Interviewer: The target is a bacterial CDGSH iron-sulfur domain-containing protein: MKITIVPNGPILIDTVGEWSWDGEGTPIRKKDRIALCRCGASAAKPFCDGSHRRIGFEAPGGTCELVPREA

The starting antibody Fv, numbered sequentially along each chain, is: VH: EVQLVQSGAEVKKPGASVKVSCKASGYTSDMYPMHWVRQAPGQGLEWIGYILVYLGLTTYRRKFQGRVTMTADTSTSTVYMELSSLRSEDTAVYYCARPDDSIKGVHPFAYWGQGTLVTVSS VL: DVQVTQSPSSLSASVGDRVTITCRSSQSVAIIYGKNVLSWYLHKPGKAPQLLIYEASTRASGVPDRFSGSGSGTDFTLTISSLQPEDFATYYCQQYDDRPFTFGQGTKVEIK

The predicted pose of the binder on its target:
């Protein structure tokens, strides 16, 4: 599973298979990528709503890959 | 410039459902919330909820939970709001609204659709 | 839920008058990037609402400078410095932080 920290933007998580959400709102199990707010200005927290563009959010990016633990 | 164009007026009987559309044009990003707001005759503005378009995630005000469903079709840049089990008090003008990505700052509803009158009468 | 209450509910005024509308929040309005997330809208019958002020005091694009917003915490004010004929409308404040987003009940500004 890959996590991408978008430069000046959200955290992108490339989901594999079904994902679940137990907070406010209806889950979307078919979506292959979710974006989480890093800027703190989203009106749809914790999800990115594009606010980072409007406030000129600046922060470095990067990528990491999560390797499942044997269980 | 973003334009929000809503579907036309509807007349419904109590117990029916209505589905209002809101088509966005003049913009290419789907990373924004589309909110729905209504105004009943003689009343103020009332927030219904939003759909986060790219994710399809919906959040509804508690009083509408169970009766409202919002969906998005990103291929046509259209958002839908369906309200079921209609009552006479659901008679209102329904608006879609969203932020403007070209305006600096944190703002809620810079663009509004023209409104859709839904009349519920027996 | 954060409730916002406007005062007055209606007022009568003449062209050229200074008009002041207040908005009070049941709890402190959230601060995002140093700004209270409170907005003001103008609404005329048969028209869509129009954003006037956001971030408590920031005028939206194309809004005349006779409109100004002020306040912080729980108390906010919309001021129209010299009322014009096109300003007769209903005005709403809104907090837009945590859900549900809430509007004030409205203030109708009528011609005297």
């Amino acid at each position: 599973m890959k996590i991408t920290i978008v430069p000046n933007g959200p955290i992108l998580i490339d989901t594999v298979g079904e994902w679940s959400w137990d907070g406010e709102g209806t889950p979307i199990r078919k979506k292959d990528r979710i974006a989480l707010c890093r800027c703190g200005a989203s009106a749809a927290k914790p999800f990115c709503d594009g606010s980072h563009r409007r406030i000129g959010f600046e922060a470095p990016g990067g990528t990491c890959e999560l390797v499942p633990r044997e269980a | 410039e973003v334009q929000l164009v809503q579907s036309g007026a509807e007349v419904k009987k109590p117990g029916a459902s209505v589905k209002v559309s809101c088509k966005a044009s003049g913009y290419t990003s789907d990373m924004y919330p589309m909110h729905w707001v209504r105004q009943a005759p003689g009343q103020g503005l009332e927030w219904i909820g939003y759909i986060l378009v790219y994710l399809g995630l919906t959040t509804y005000r508690r009083k509408f939970q169970g009766r409202v469903t919002m969906t998005a079709d990103t291929s046509t840049s259209t958002v839908y709001m369906e309200l079921s089990s209609l009552r006479s008090e659901d008679t209102a003008v329904y608006y879609c609204a969203r932020p403007d990505d070209s305006i600096k700052g944190v703002h809620p509803f810079a663009y509004w659709g023209q409104g859709t009158l839904v009349t519920v009468s027996s | 839920d954060v409730q916002v209450t406007q005062s007055p509910s209606s007022l009568s005024a003449s062209v050229g008058d200074r008009v002041t509308i207040t908005c009070r929040s049941s709890q402190s309005v959230a601060i995002i990037y140093g700004k209270n997330v409170l907005s003001w809208y103008l609404h005329k019958p048969g028209k869509a609402p129009q954003l006037l002020i956001y971030e408590a005091s920031t005028r939206a694009s194309g809004v005349p400078d006779r409109f100004s917003g002020s306040g912080s915490g729980t108390d906010f004010t919309l001021t129209i410095s010299s009322l014009q004929p096109e300003d007769f409308a209903t005005y709403y404040c809104q907090q837009y932080d945590d859900r549900p987003f809430t509007f004030g009940q409205g203030t109708k500004v009528e011609i005297k």

Designer: All structures and binding effects here are predictions rather than measurements, and they may be mistaken.

Interviewer: What does VH P33L, in CDR-H1, do?

Designer: Predicted affinity is higher. Proline rests against the target's Asp49, while leucine also reaches target Ala43 and Ala44, so the longer nonpolar side chain probably fills space beside this loop. VH Leu52, Tyr54 and Leu55 give up some contact, but the mutant becomes the current lead.

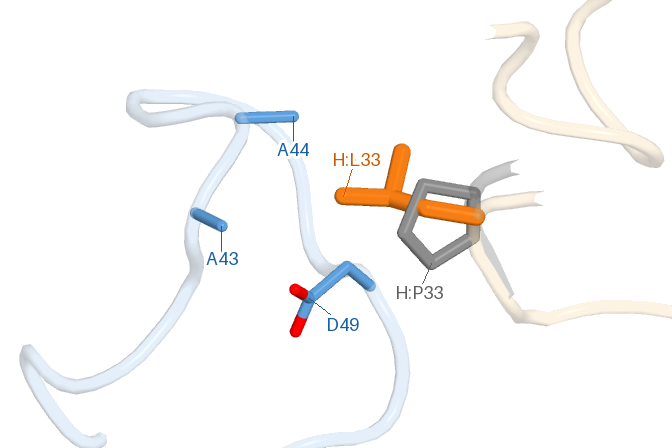
VH P33L, with the old side chain gray, the new one orange, and target Ala43, Ala44 and Asp49 blue. Here and below, any dashes link polar atoms that lie close in one sampled model; a bond that most other predictions lack is treated as absent in the text.

Interviewer: How about VH S102A with VL A60L?

Designer: Predicted affinity is about the same. These positions, in CDR-H3 and CDR-L2, have no lasting hold on the target before or after. Neither replacement is kept.

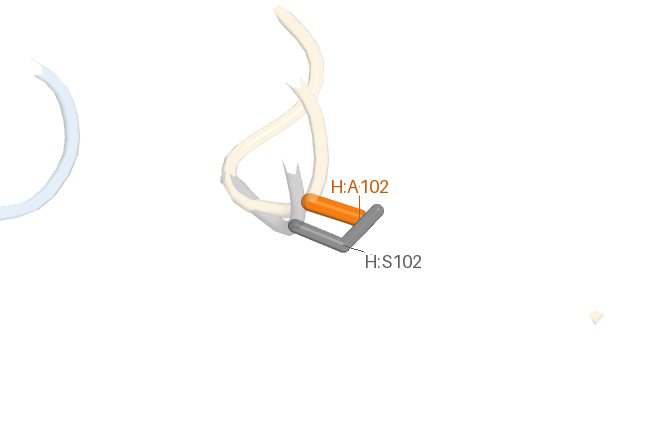
VH S102A, with no target residue near enough to draw.

Interviewer: And VH S102A alone?

Designer: It is about as likely to bind, by the model. The serine hydroxyl has no regular target partner to lose, and alanine finds none. VH Tyr50 gains a hydrogen bond to the backbone of target Ala43, but the current lead stays.

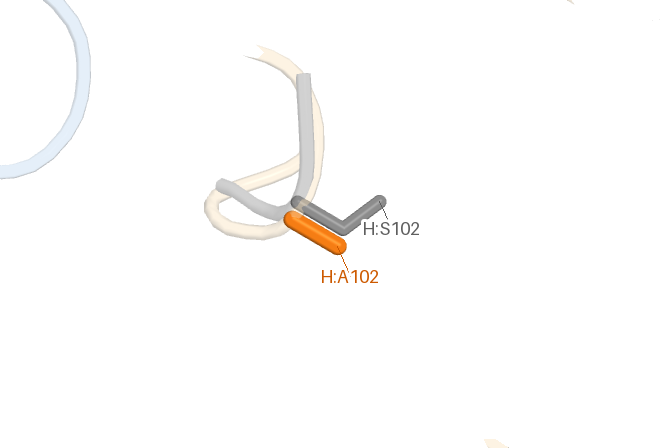
VH S102A, with no target residue in drawing range.

Interviewer: What happens with VH L33Y and VH V106F?

Designer: This mutant is expected to be a far weaker binder and is dropped. In the current lead, VH Leu33 sits against target Ala43, Ala44 and Asp49, and VH Val106 in CDR-H3 grazes target Ile55. The mutant cannot be placed reliably on the target. The aromatic rings may be too bulky, though neither can be blamed individually.

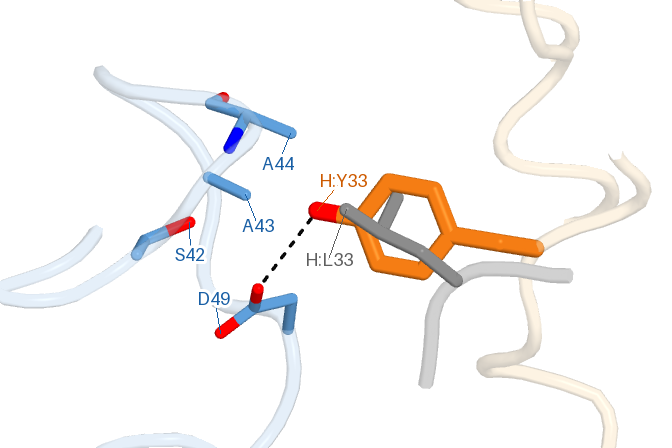
VH L33Y beside target Ser42, Ala43, Ala44 and Asp49.

Interviewer: What about VH L55W with VH I103W?

Designer: The modelled interface deteriorates sharply, so both are discarded. VH Leu55 in CDR-H2 nestles among target Trp19, Ile28, Lys31 and Phe47, a mostly hydrophobic patch. Tryptophan lies instead along target Lys31, Arg33, Ile34 and Ala35. VH Tyr54 loses its hydrogen bond and packing with target Ala35, and VH Leu52 leaves target Phe47. VH residue 103 only skims target Arg54 either way. That suggests a disrupted CDR-H2, although the replacements are not separated.

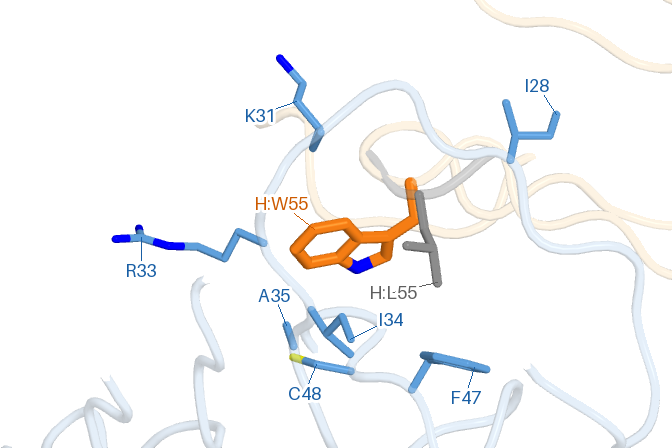
VH L55W among target Ile28, Lys31, Arg33, Ile34, Ala35 and Phe47.

Interviewer: What does VH P108L do in CDR-H3?

Designer: Predicted affinity holds level. Leucine brushes target Ala43, which proline does not engage. VH Tyr50 gains a hydrogen bond to that alanine's backbone and VH Thr59 meets target Glu24, but VH His107 leaves target Arg54. These shifts may cancel, and the current lead stands.

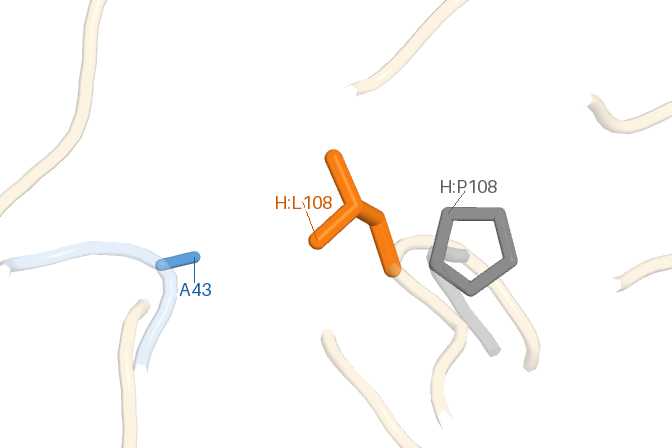
VH P108L near target Ala43.

Interviewer: And VL P100L, in CDR-L3?

Designer: The modelled interface improves, making this the current lead. Neither residue engages the target consistently, so the effect is probably indirect, perhaps through a loop freed from proline's constraint. VL Tyr96 now meets target Ala43 and VH Tyr50 hydrogen-bonds to its backbone, while VH Leu33 releases target Ala44 and VL Tyr33 releases target Ala41.

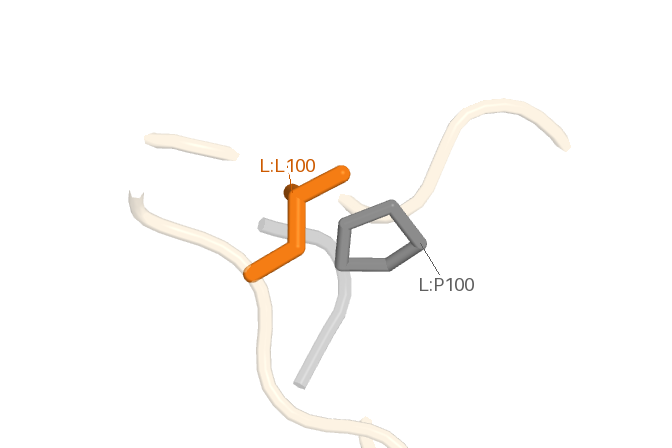
VL P100L, with no target residue close enough to show.

Interviewer: How does VH V53P fare?

Designer: It is expected to bind about equally well and is not adopted. This CDR-H2 valine makes a backbone hydrogen bond to target Arg29 that proline lacks, so the bond seems to matter little.

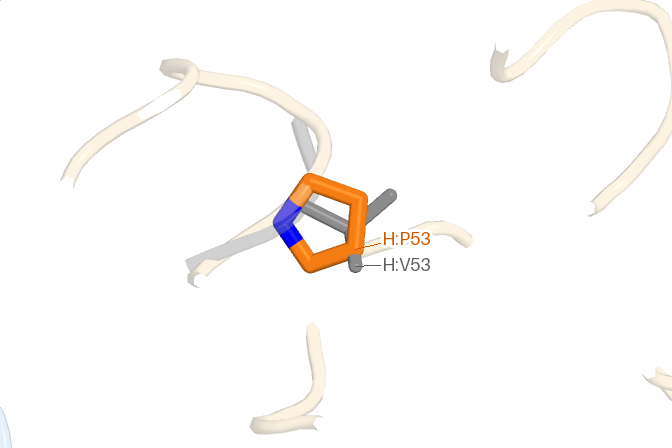
VH V53P, with no target residue near enough to appear.

Interviewer: What of VH L57F with VL R99W?

Designer: Predicted affinity hardly moves, and neither is kept. VH Leu57 in CDR-H2 touches target Gly25 and Phe47, and phenylalanine extends that to Trp21, Glu24, Ile28 and Ala44. In CDR-L3, VL Arg99 leans on target Glu24, which tryptophan scarcely reaches. A gain may offset a loss, or the broader contact may add little.

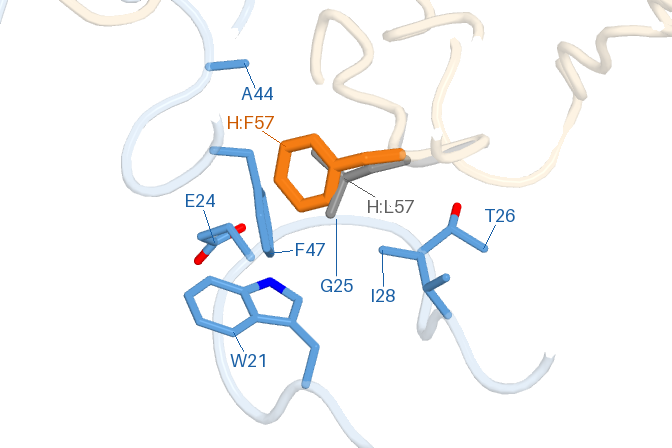
VH L57F with target Trp21, Glu24, Gly25, Ile28, Ala44 and Phe47.

Interviewer: And VL Y33R, in CDR-L1?

Designer: The modelled interface is comparable, so tyrosine stays. Both side chains lie against target Ile55. Tyrosine hydrogen-bonds to the target backbone at Cys39 and arginine at Ile55, apparently an even exchange.

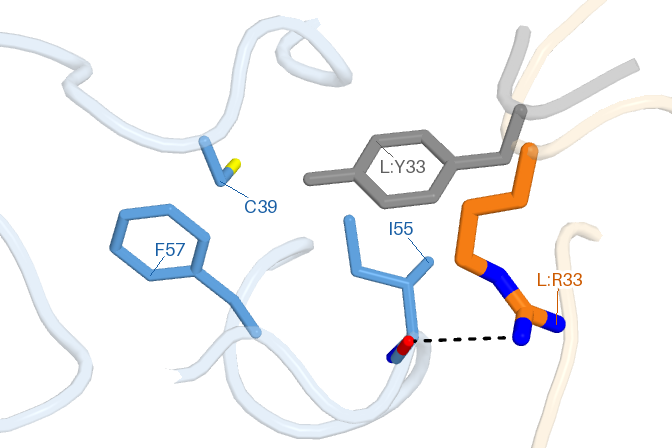
VL Y33R beside target Cys39, Ile55 and Phe57.

Interviewer: What does VH M31L change?

Designer: Expected binding is similar, and methionine is retained. Leucine keeps this CDR-H1 position's backbone hydrogen bond to target Arg53 but loses the packing against target Ala35, Cys48 and Asp49. New hydrogen bonds, from VH Tyr54 to target Lys31 and VH Lys104 to target Arg53, may compensate.

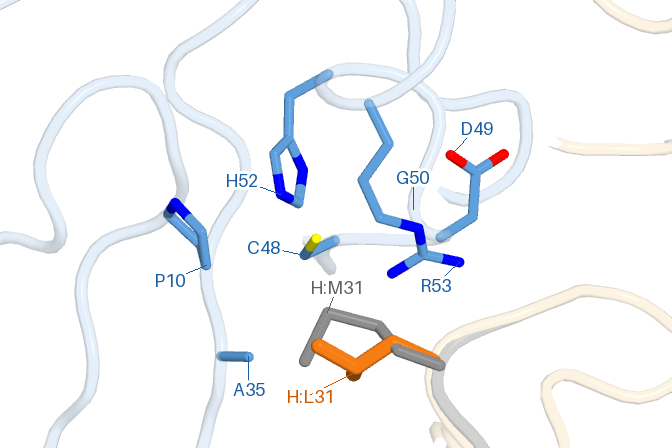
VH M31L with target Ala35, Cys48, Asp49 and Arg53.

Interviewer: How about VH S29D together with VH P108L?

Designer: This mutant is expected to be a stronger binder, and both replacements enter the current lead. Serine in CDR-H1 only brushes target Arg53, whereas the negative aspartate forms a salt bridge with it. VH residue 108 has no persistent target partner either way. VH Asp101 gains packing against target Arg53 and VH Val106 against target Ser51, although VH Met31 loses its hydrogen bond and VH Arg98 nears the similarly charged target Arg54. Since P108L alone makes little difference on an earlier lead, the salt bridge is a plausible cause, but S29D is never tested alone.

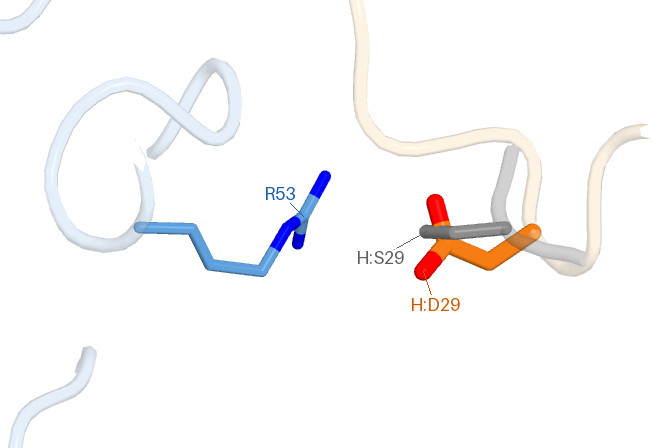
VH S29D near target Arg53.

Interviewer: What happens with VH G105W, in CDR-H3?

Designer: Predicted affinity is lower, so it is set aside. Tryptophan keeps glycine's backbone-to-backbone hydrogen bond with target Arg54 and adds contact with target Ile55. Among shifts elsewhere, VH Tyr54 loses packing against target Ala35. The contacts do not clearly explain the decline.

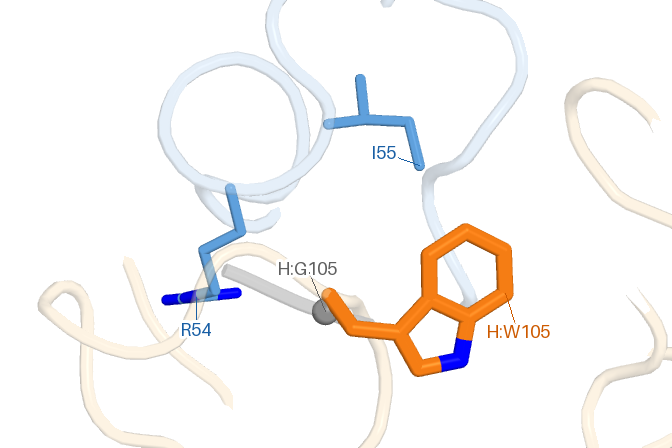
VH G105W beside target Arg54 and Ile55.

Interviewer: And VH G105D?

Designer: It is less likely to bind, by the model, and glycine stays. Aspartate's backbone still hydrogen-bonds to target Arg54, but no longer backbone to backbone, and no salt bridge forms. Hydrogen bonds gained elsewhere do not rescue it. With two such different side chains falling short, I infer that glycine's small size or backbone freedom suits this spot.

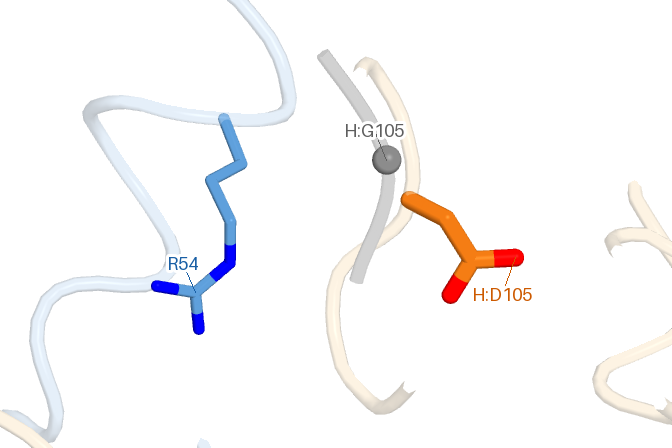
VH G105D beside target Arg54.

Interviewer: What about VH Y32N with VL R99K?

Designer: Predicted affinity is essentially unchanged, and neither is carried forward. In CDR-H1, tyrosine skims target Asp49 and Arg54, while asparagine hydrogen-bonds to that arginine. VL Arg99 now just grazes target Ala43, while lysine forms a salt bridge with target Glu24. However, VH Gly105 loses its backbone bond to target Arg54, possibly offsetting these gains.

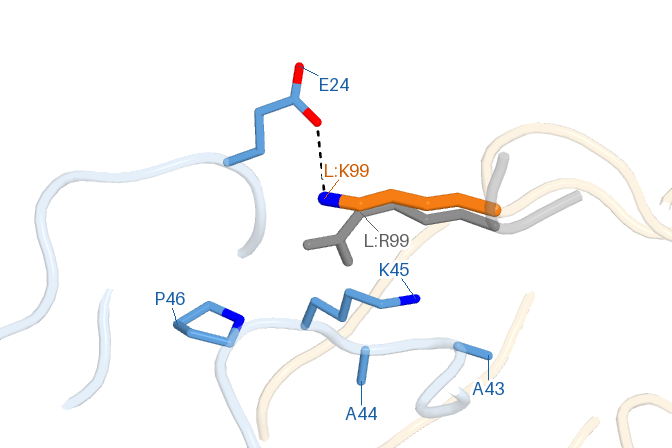
VL R99K with target Glu24, Ala43, Ala44, Lys45 and Pro46.

Interviewer: And VH L52M with VH I103K?

Designer: The modelled interface deteriorates, so the current lead remains. VH Leu52 in CDR-H2 rests on target Asp49, whereas methionine meets target Phe47. VH residue 103 stays at the fringe of target Arg54. VH Tyr54 loses target Ala35 and bonds to the backbone of target Arg33 instead. A shifted CDR-H2, or lysine's positive charge near arginine, could be responsible.

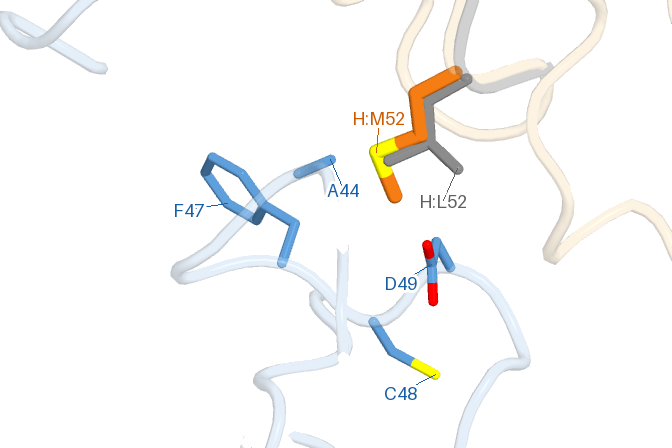
VH L52M among target Ala44, Phe47, Cys48 and Asp49.

Interviewer: Which design is best overall?

Designer: The one carrying VH S29D, P33L and P108L with VL P100L. It is expected to be a far stronger binder than the start, and its interface is modelled with confidence. Its sequence is: VH: EVQLVQSGAEVKKPGASVKVSCKASGYTDDMYLMHWVRQAPGQGLEWIGYILVYLGLTTYRRKFQGRVTMTADTSTSTVYMELSSLRSEDTAVYYCARPDDSIKGVHLFAYWGQGTLVTVSS VL: DVQVTQSPSSLSASVGDRVTITCRSSQSVAIIYGKNVLSWYLHKPGKAPQLLIYEASTRASGVPDRFSGSGSGTDFTLTISSLQPEDFATYYCQQYDDRLFTFGQGTKVEIK

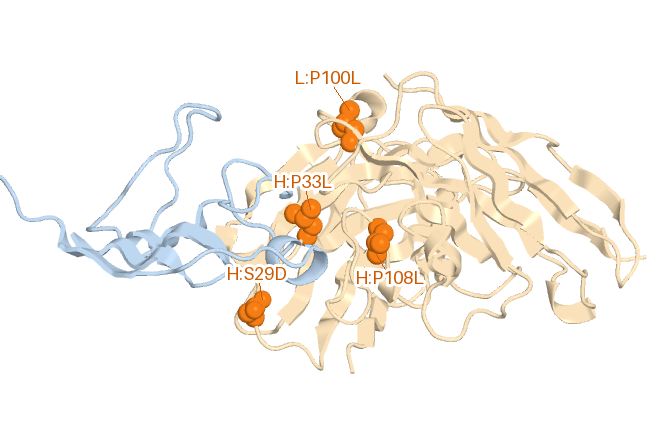
The whole final complex, with the target pale blue, the binder pale orange and side chains that differ from the start as orange spheres.

Interviewer: What does this target want from a binder?

Designer: The predictions favor acidic side chains facing target Arg53 and Arg54, supplied by VH Asp29 and Asp101, with VH Gly105 pairing with the target backbone. They favor medium-sized nonpolar residues at VH 31, 33 and 52 around target Asp49, and VH Leu55 on the patch of target Trp19, Ile28 and Phe47. Tyrosines at VH 50, VH 54 and VL 33 combine packing with hydrogen bonds to the target backbone, though arginine also serves at VL 33. Leucine is preferred to proline at VL 100, apparently indirectly.

They disfavor tryptophan or aspartate at VH 105, and the VH pairs L33Y with V106F, L55W with I103W, and L52M with I103K. Several of these mutants loosen VH Tyr54 from target Ala35, so that contact looks worth preserving, while added aromatic bulk brings no predicted gain in any mutant carrying it.